Interviewer: We start with a 92-residue minibinder against a VOC family protein from Pseudomonadota.

Target: MLSYVTFGVSDLASAREFYASLLSELDARPLLEMDRIIFFGQSMNKPMLAICIPFNKEPAAPGNGTMVAISPGSKELVDALYHKAIALGASCDGAPGQRIPGKFYGAYVRDADGNKIAFSHFG

Starting binder: QSPIKAFEELLDKYGKKRVNSANAFGALLHYRRDKENAEKYLKILRQILKLVKLKKKVRERLIKRLRELAKETKNKKVKKQIEEIIKELEAA

Backbone model:
């Protein structure tokens, strides 16, 4: 369904380090690296997350209400990726917890540019 | 949840499994944002360094970041702690 989603970042090298380390926990890696954009994923045939320097050269800013949700595969992995994301420099936007009993477990962080990431498990 | 608690959870539950050199730079980033807790972040850095092996280029980059941080640090006790970590990294 989705090909890729793009986060605007202000420093490509720092963001690369953050996302490469975080997403390696999901067997994702940099797949395509260009001057102002890097695509992360397991393969080009699966959904990817891209980070880019905005074309208009304005400071990167997250869209109001925009969030990318990542499905790590278990509640334990939601917890692990949340803690690792914070330890890599993200800020907390919601600690891990059962959001809807029996149906939805989630955690939320923001990267250095304010981009919102959810780690989600439906169960 | 605070960054200090997140590091404690990561280190206590996962250790070497999910900790790598990128977490060392993350600790310094949080230090820069929250100098009131500087000593706690330096303690966390030392714990990470016990768990990971640093390639030469990564070690040099970490030393550079620590030197930058020492220049930004007014607290003499904390500055001395940073310099001790640098000496340990240079001796490795």
């Amino acid at each position: 369904m989705l090909s890729y989603v793009t986060f605007g970042v202000s420093d490509l090298a720092s963001a690369r380090e953050f996302y490469a380390s975080l997403l390696s926990e999901l067997d994702a890696r940099p797949l395509l690296e260009m001057d102002r954009i890097i695509f992360f994923g397991q393969s080009m045939n699966k959904p990817m997350l891209a980070i880019c320097i905005p074309f208009n050269k304005e400071p990167a800013a997250p869209g109001n209400g925009t969030m990318v949700a990542i499905s790590p595969g278990s509640k334990e992995l939601v917890d692990a990726l949340y803690h690792k994301a914070i330890a890599l420099g993200a800020s907390c936007d919601g600690a891990p917890g059962q959001r809807i009993p029996g149906k939805f477990y989630g955690a939320y962080v923001r990267d250095a540019d304010g981009n919102k990431i959810a780690f989600s498990h439906f169960g | 949840q605070s960054p200090i608690k997140a590091f404690e959870e990561l280190l206590d539950k996962y250790g070497k499994k999910r900790v790598n050199s990128a977490n060392a730079f993350g600790a310094l980033l949080h230090y820069r944002r929250d100098k009131e807790n500087a000593e706690k972040y330096l303690k966390i850095l030392r714990q990470i360094l016990k768990l990971v092996k640093l390639k030469k280029k990564v070690r040099e980059r970490l030393i550079k970041r620590l030197r930058e941080l020492a220049k930004e640090t007014k607290n003499k006790k904390v500055k001395k702690q940073i310099e001790e970590i640098i000496k340990e990294l240079e001796a490795a």

How does it sit?

Designer: Binder helix 1 lies along the target helix bearing A80, H83, K84, I86 and A87. The following loop reaches target E25 and S21, helix 2 meets target E17 and G89, and helix 4 also reaches E17. All structures and binding effects here are computed predictions, not experimental measurements.

Interviewer: Take P3A, L29F and R33K. Binder P3 rests on target I86, while L29 grazes target G89 and R33 hydrogen-bonds to its backbone. Would this mutant improve predicted binding?

Designer: No, a large setback is predicted. It has no reliable placement on the target, so contacts cannot show which edit is responsible.

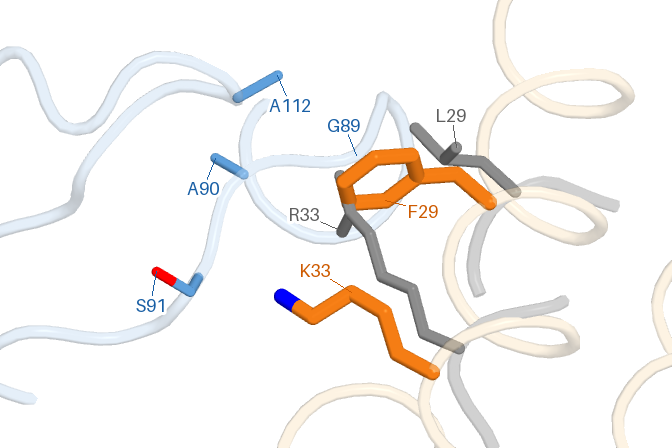
Binder edits L29F and R33K near target G89, A90 and S91, with old side chains gray, new ones orange and target residues blue. These views use one predicted model apiece and draw its polar contacts as dashes; a bond that most other predictions lack is treated as absent in the text.

Interviewer: Binder R18 touches target A80, salt-bridges to E25 and has a backbone hydrogen bond with K84; L29 skims target G89. What do R18Y and L29R do?

Designer: They loosen the modelled interaction. Y18 lies against target E25, A80 and K84, and R29 bonds with target E17 and the L88 backbone. But binder P3 loses target I86 and A6 loses target H83, so the new bonds may not repay the disturbance to helix 1.

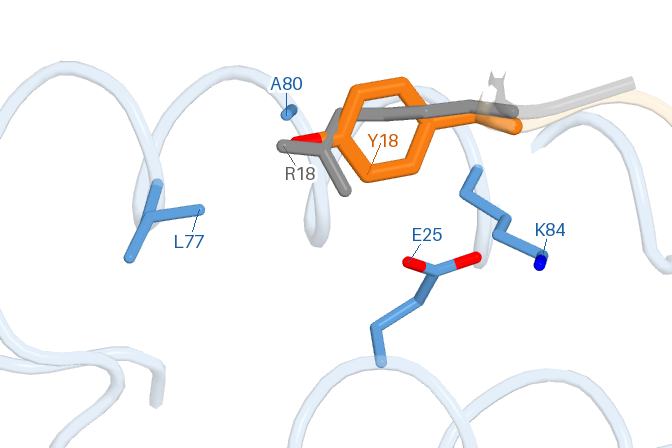
Binder edit R18Y with target E25, A80 and K84.

Interviewer: Binder F7 sits on target A87, and E9 on target H83. Do F7M and E9D give better predicted affinity?

Designer: No, poorer predicted affinity. Both keep their partners and binder L10 gains target H83, but again P3 loses target I86 and A6 loses H83. Perhaps the new side chains seat helix 1 less well.

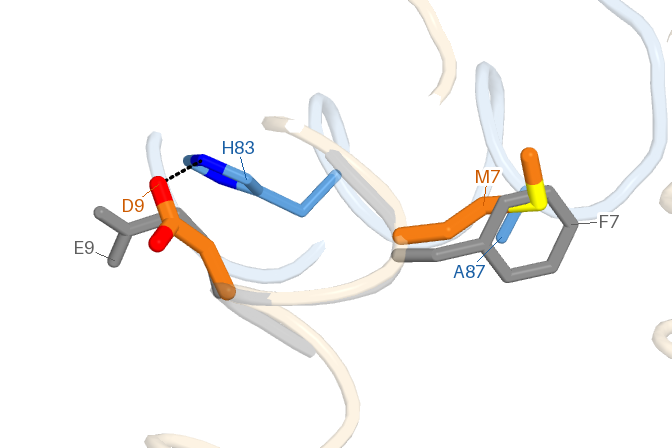
Binder edits E9D and F7M with target H83 and A87.

Interviewer: Binder A6 touches target H83 and I86, while N23, in helix 2, only brushes target K84, A87 and L88. Would swapping to A6S and N23M help?

Designer: Yes, a large predicted improvement, and this becomes the parent, the design we edit from. S6 keeps both contacts and hydrogen-bonds to target H83, while M23 settles on target A87 and L88. Binder L10 also gains target H83, though Q1 loses its hydrogen bond there. A small hydroxyl plausibly suits the histidine, and methionine the nonpolar patch, but I cannot divide the credit.

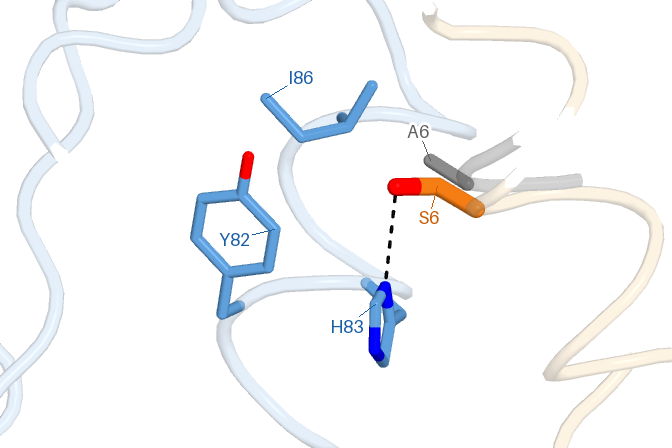
Binder edit A6S with target Y82, H83 and I86.

Interviewer: Binder Y14 leans on target A80, F25 grazes target E17, and R33 bonds to the target's G89 backbone. Say what Y14L, F25Y and R33S do.

Designer: They greatly loosen the predicted interaction. No dependable arrangement emerges. Shortening positions 14 and 33 could remove support at separate parts of the interface.

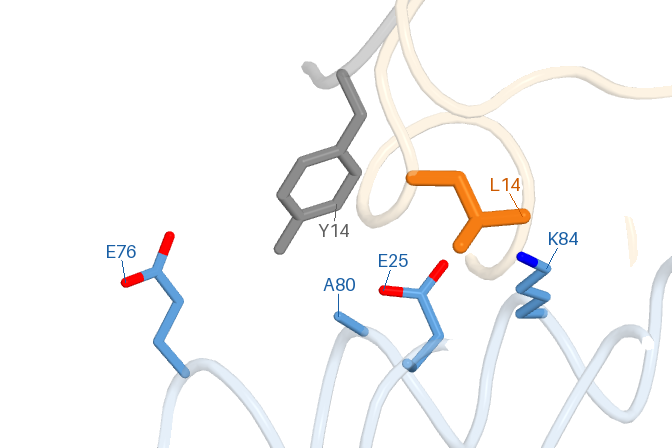
Binder edit Y14L, laid onto the parent's pose, with target E25, A80 and K84.

Interviewer: Binder P3 meets target I86, Y14 meets target A80, and R61 salt-bridges to target E17. Do P3L, Y14F and R61S raise computed affinity?

Designer: No, computed affinity is much poorer. F14 keeps target A80, but L3 only skims I86 and A87, and S61 has no lasting contact. Binder F7 also loses target A87, and R18 loses target A80. Both the missing salt bridge and the thinner packing may contribute.

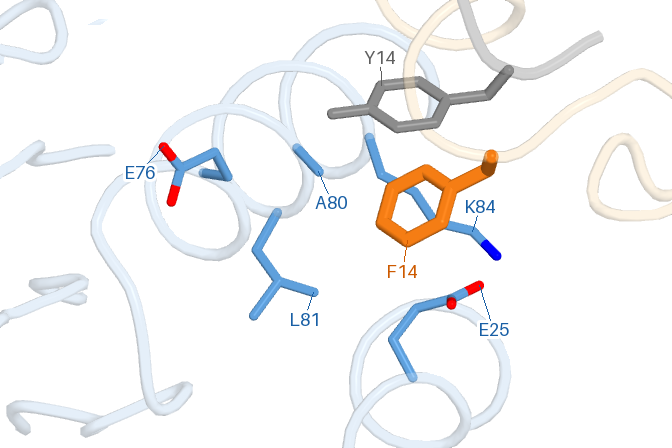
Binder edit Y14F with target E25, A80 and K84.

Interviewer: Now pair Y14F with R33Y, replacing residues that touch target A80 and the G89 backbone. Would that improve on the parent?

Designer: No, a large predicted setback. F14 touches target D79, A80 and H83, and M23 gains target K84, but Y33 finds no stable partner. Losing arginine's hydrogen bond is a plausible cause, though the hydroxyl of binder Y14 may matter too.

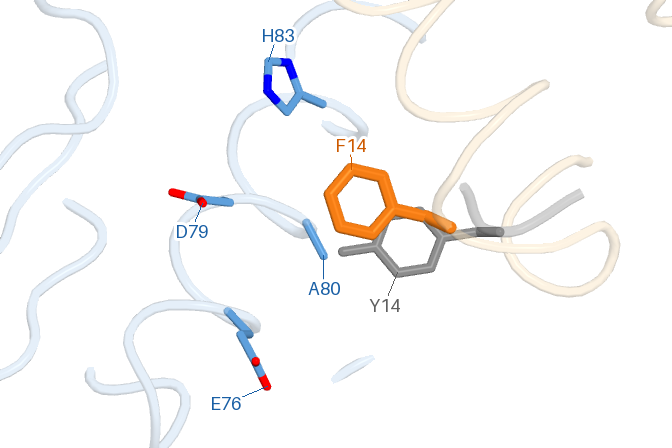
Binder edit Y14F with target D79, A80 and H83.

Interviewer: In this parent, binder Q1 rests on target A95, and R61 pairs with target E17. What do Q1I and R61Y do?

Designer: They loosen the computed interaction. I1 keeps target A95, while Y61 makes no consistent contact. I suspect the lost charge pair, since tyrosine offers the glutamate no positive charge.

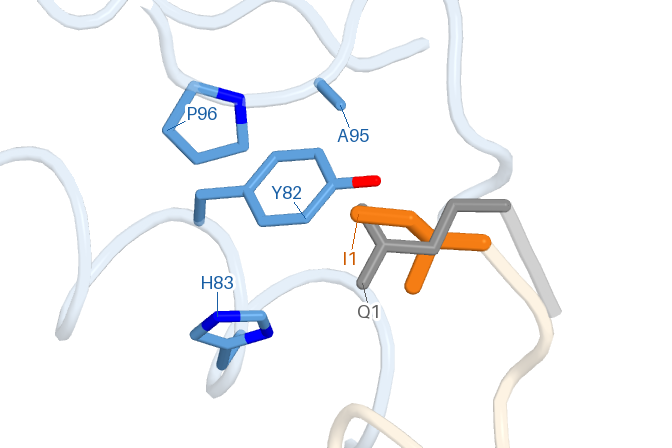
Binder edit Q1I with target Y82, H83 and A95.

Interviewer: Binder L10 lies against target H83 and K84, and R33 bonds to target G89. Do L10I and R33Y give better expected affinity?

Designer: No, much poorer expected affinity. I10 keeps both partners, but Y33 has no steady one, and P3 loses target I86. Both mutants with R33Y fare badly, which points toward that edit without isolating it.

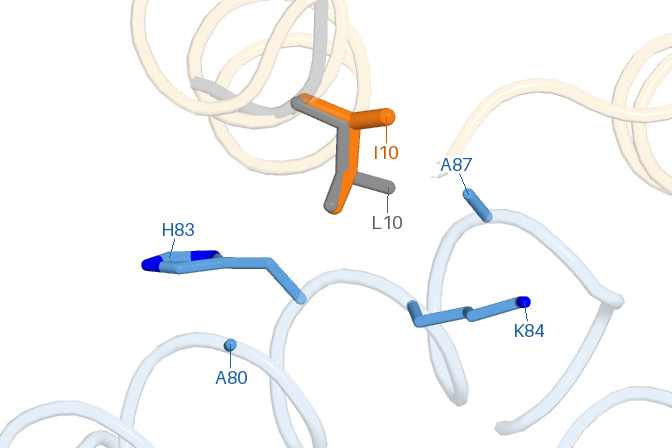
Binder edit L10I with target H83, K84 and A87.

Interviewer: Binder F7 touches target A87, E9 touches target H83, and R18 meets target A80 and salt-bridges to E25. Would switching to F7Y, E9M and R18Y help?

Designer: Yes, a predicted improvement, and the new parent. Y7 stays on target A87 and adds a hydrogen bond to its backbone. M9 rests on target H83, Y18 covers target E25, A80 and K84, and M23 gains K84. The added bond may secure helix 1. R18Y also appears in a losing mutant, so its companions seem to matter, but the E25 salt bridge looks dispensable here.

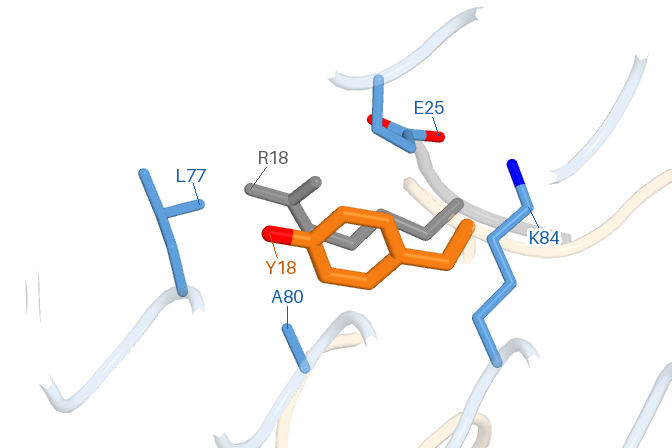
Binder edit R18Y with target E25, L77, A80 and K84.

Interviewer: Binder G26, in helix 2, lightly touches target A87, L88 and G89, while R61 pairs with target E17. Say what G26F and R61F do.

Designer: They sharply loosen the modelled interaction, leaving no convincing bound position. A ring may not fit where glycine approaches the target, and phenylalanine cannot keep the salt bridge.

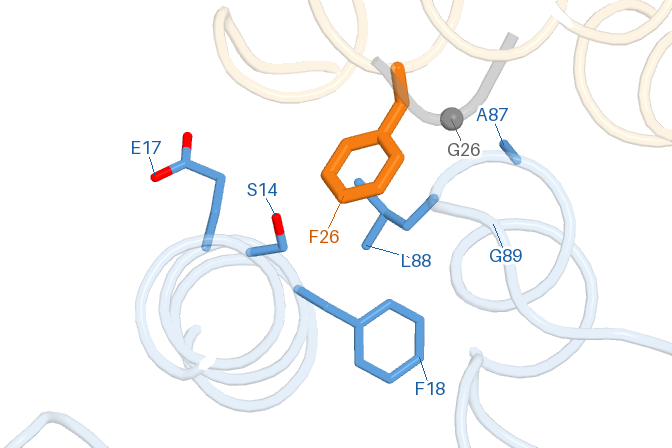
Binder edit G26F with target E17, A87, L88 and G89.

Interviewer: What about L10D and R33E, where binder L10 meets target H83 and K84, and R33 the G89 backbone? Is predicted affinity better?

Designer: No, it is predicted to be far poorer, and the placement is uncertain. Aspartate probably pays a price for putting charge in a packed site, and glutamate cannot donate a hydrogen bond as arginine does.

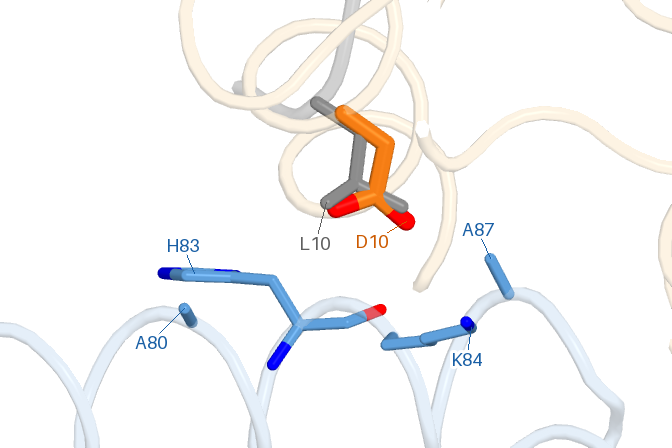
Binder edit L10D with target H83, K84 and A87.

Interviewer: Binder Y18 covers target E25, A80 and K84. Binder H30 bonds to the target's I86 backbone and touches G89. Would Y18R with H30D be an improvement?

Designer: No, a large computed setback, with no trustworthy complex to inspect. Earlier parents accommodate R18, so I lean toward H30D, which could put negative charge beside a backbone carbonyl.

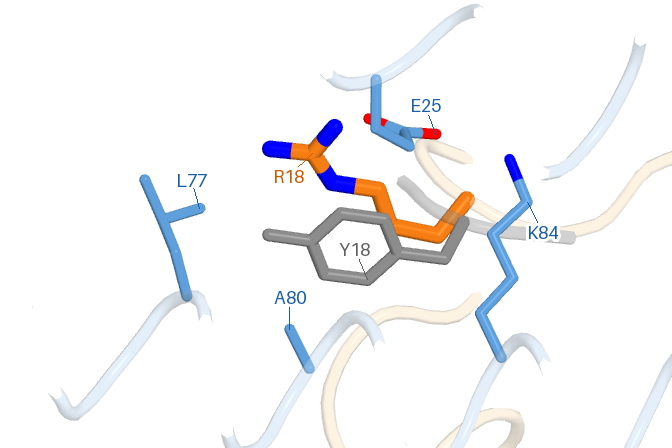
Binder edit Y18R, laid onto the parent's pose, with target E25, A80 and K84.

Interviewer: Binder L10 contacts target H83 and K84, and N20, in the loop, hydrogen-bonds to target S21. What do L10V and N20S do?

Designer: They tighten the predicted interaction, and both carry forward. V10 keeps only target H83, S20 preserves the bond to target S21, and binder Y14 gains H83. Smaller side chains may let their neighbours settle closer, though the contacts do not fully explain the gain.

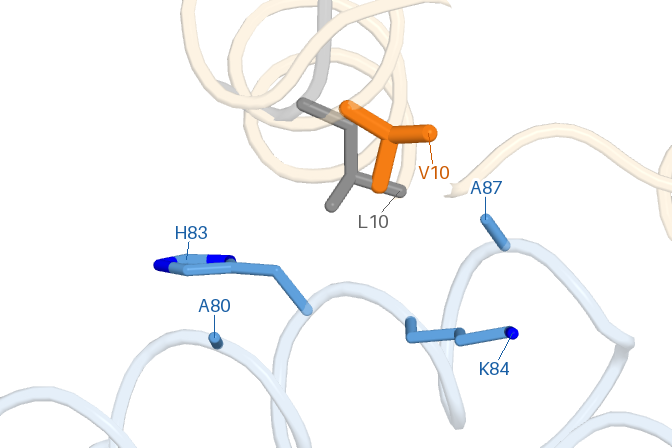
Binder edit L10V with target A80, H83 and K84.

Interviewer: Binder F25 brushes target E17, and H30 engages target I86 and G89. Do F25M and H30P improve modelled affinity?

Designer: No, modelled affinity is much poorer, and no clear binding mode appears. Proline cannot supply histidine's hydrogen bond and probably distorts helix 2.

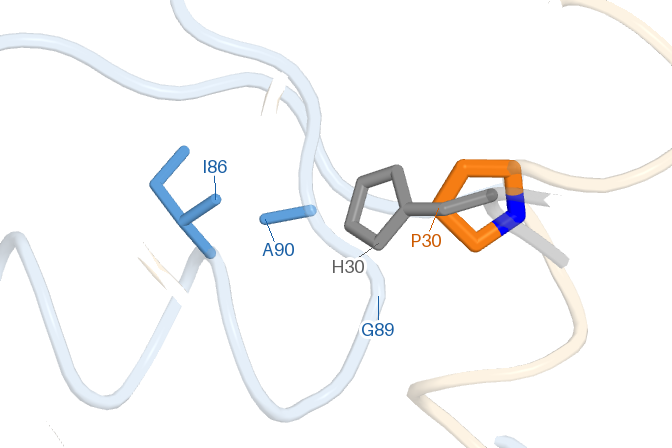
Binder edit H30P, laid onto the parent's pose, with target I86, G89 and A90.

Interviewer: Binder Y7 touches target A87 and bonds to its backbone, while V10 meets target H83. Would trading the parent for Y7F with V10A help?

Designer: No, a predicted setback. F7 keeps the contact without the bond, A10 has no persistent partner, and P3 loses target I86. Binder Y18 gains hydrogen bonds to the target's A80 and K84 backbones, apparently too little compensation.

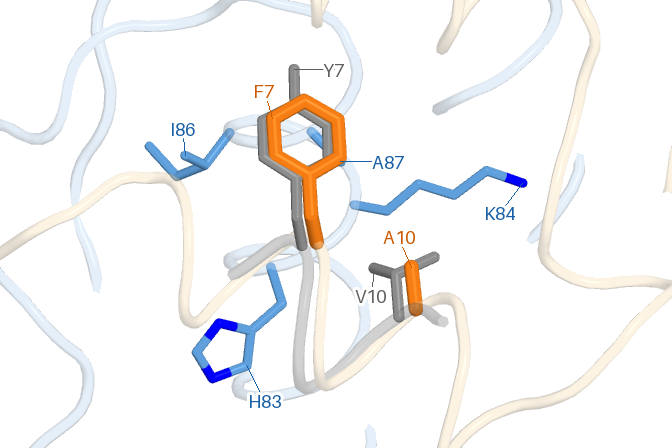
Binder edits Y7F and V10A with target H83, I86 and A87.

Interviewer: Which design comes out best overall?

Designer: The one carrying A6S, F7Y, E9M, L10V, R18Y, N20S and N23M. It is predicted to bind far better than the start, with a confidently modelled interface.

Final binder: QSPIKSYEMVLDKYGKKYVSSAMAFGALLHYRRDKENAEKYLKILRQILKLVKLKKKVRERLIKRLRELAKETKNKKVKKQIEEIIKELEAA

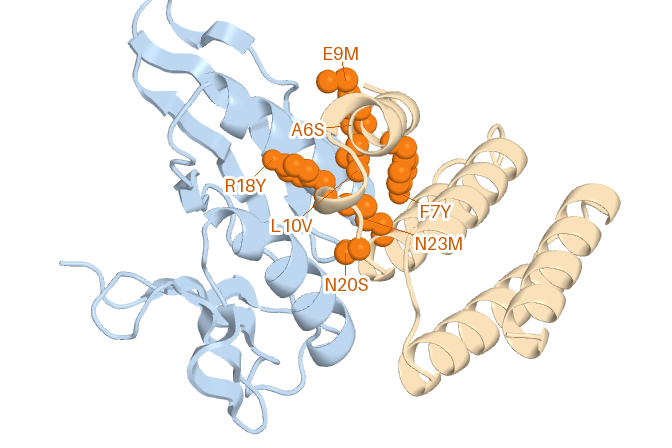
The whole final complex, with the target pale blue, the binder pale orange and side chains that differ from the start as orange spheres.

Interviewer: So what does this target want from a binder?

Designer: The predictions favor close packing along the target helix from A80 to L88, supported by hydrogen bonds. On the binder, that means serine at 6 for target H83, tyrosine at 7 for the A87 backbone, and methionine at 23 for A87 and L88. Binder M9 and a compact V10 add nonpolar contact with target H83, tyrosines at 14 and 18 cover target A80, and a small polar S20 reaches target S21.

They also favor keeping binder P3 against target I86, H30 and R33 as hydrogen-bond partners for the target's I86 and G89 backbones, and a positive R61 opposite target E17. They disfavor mutants that replace those residues or binder Y14, add bulk at 26, or put aspartate or alanine at 10. Every mutant combines edits, so each preference for a single position remains an inference.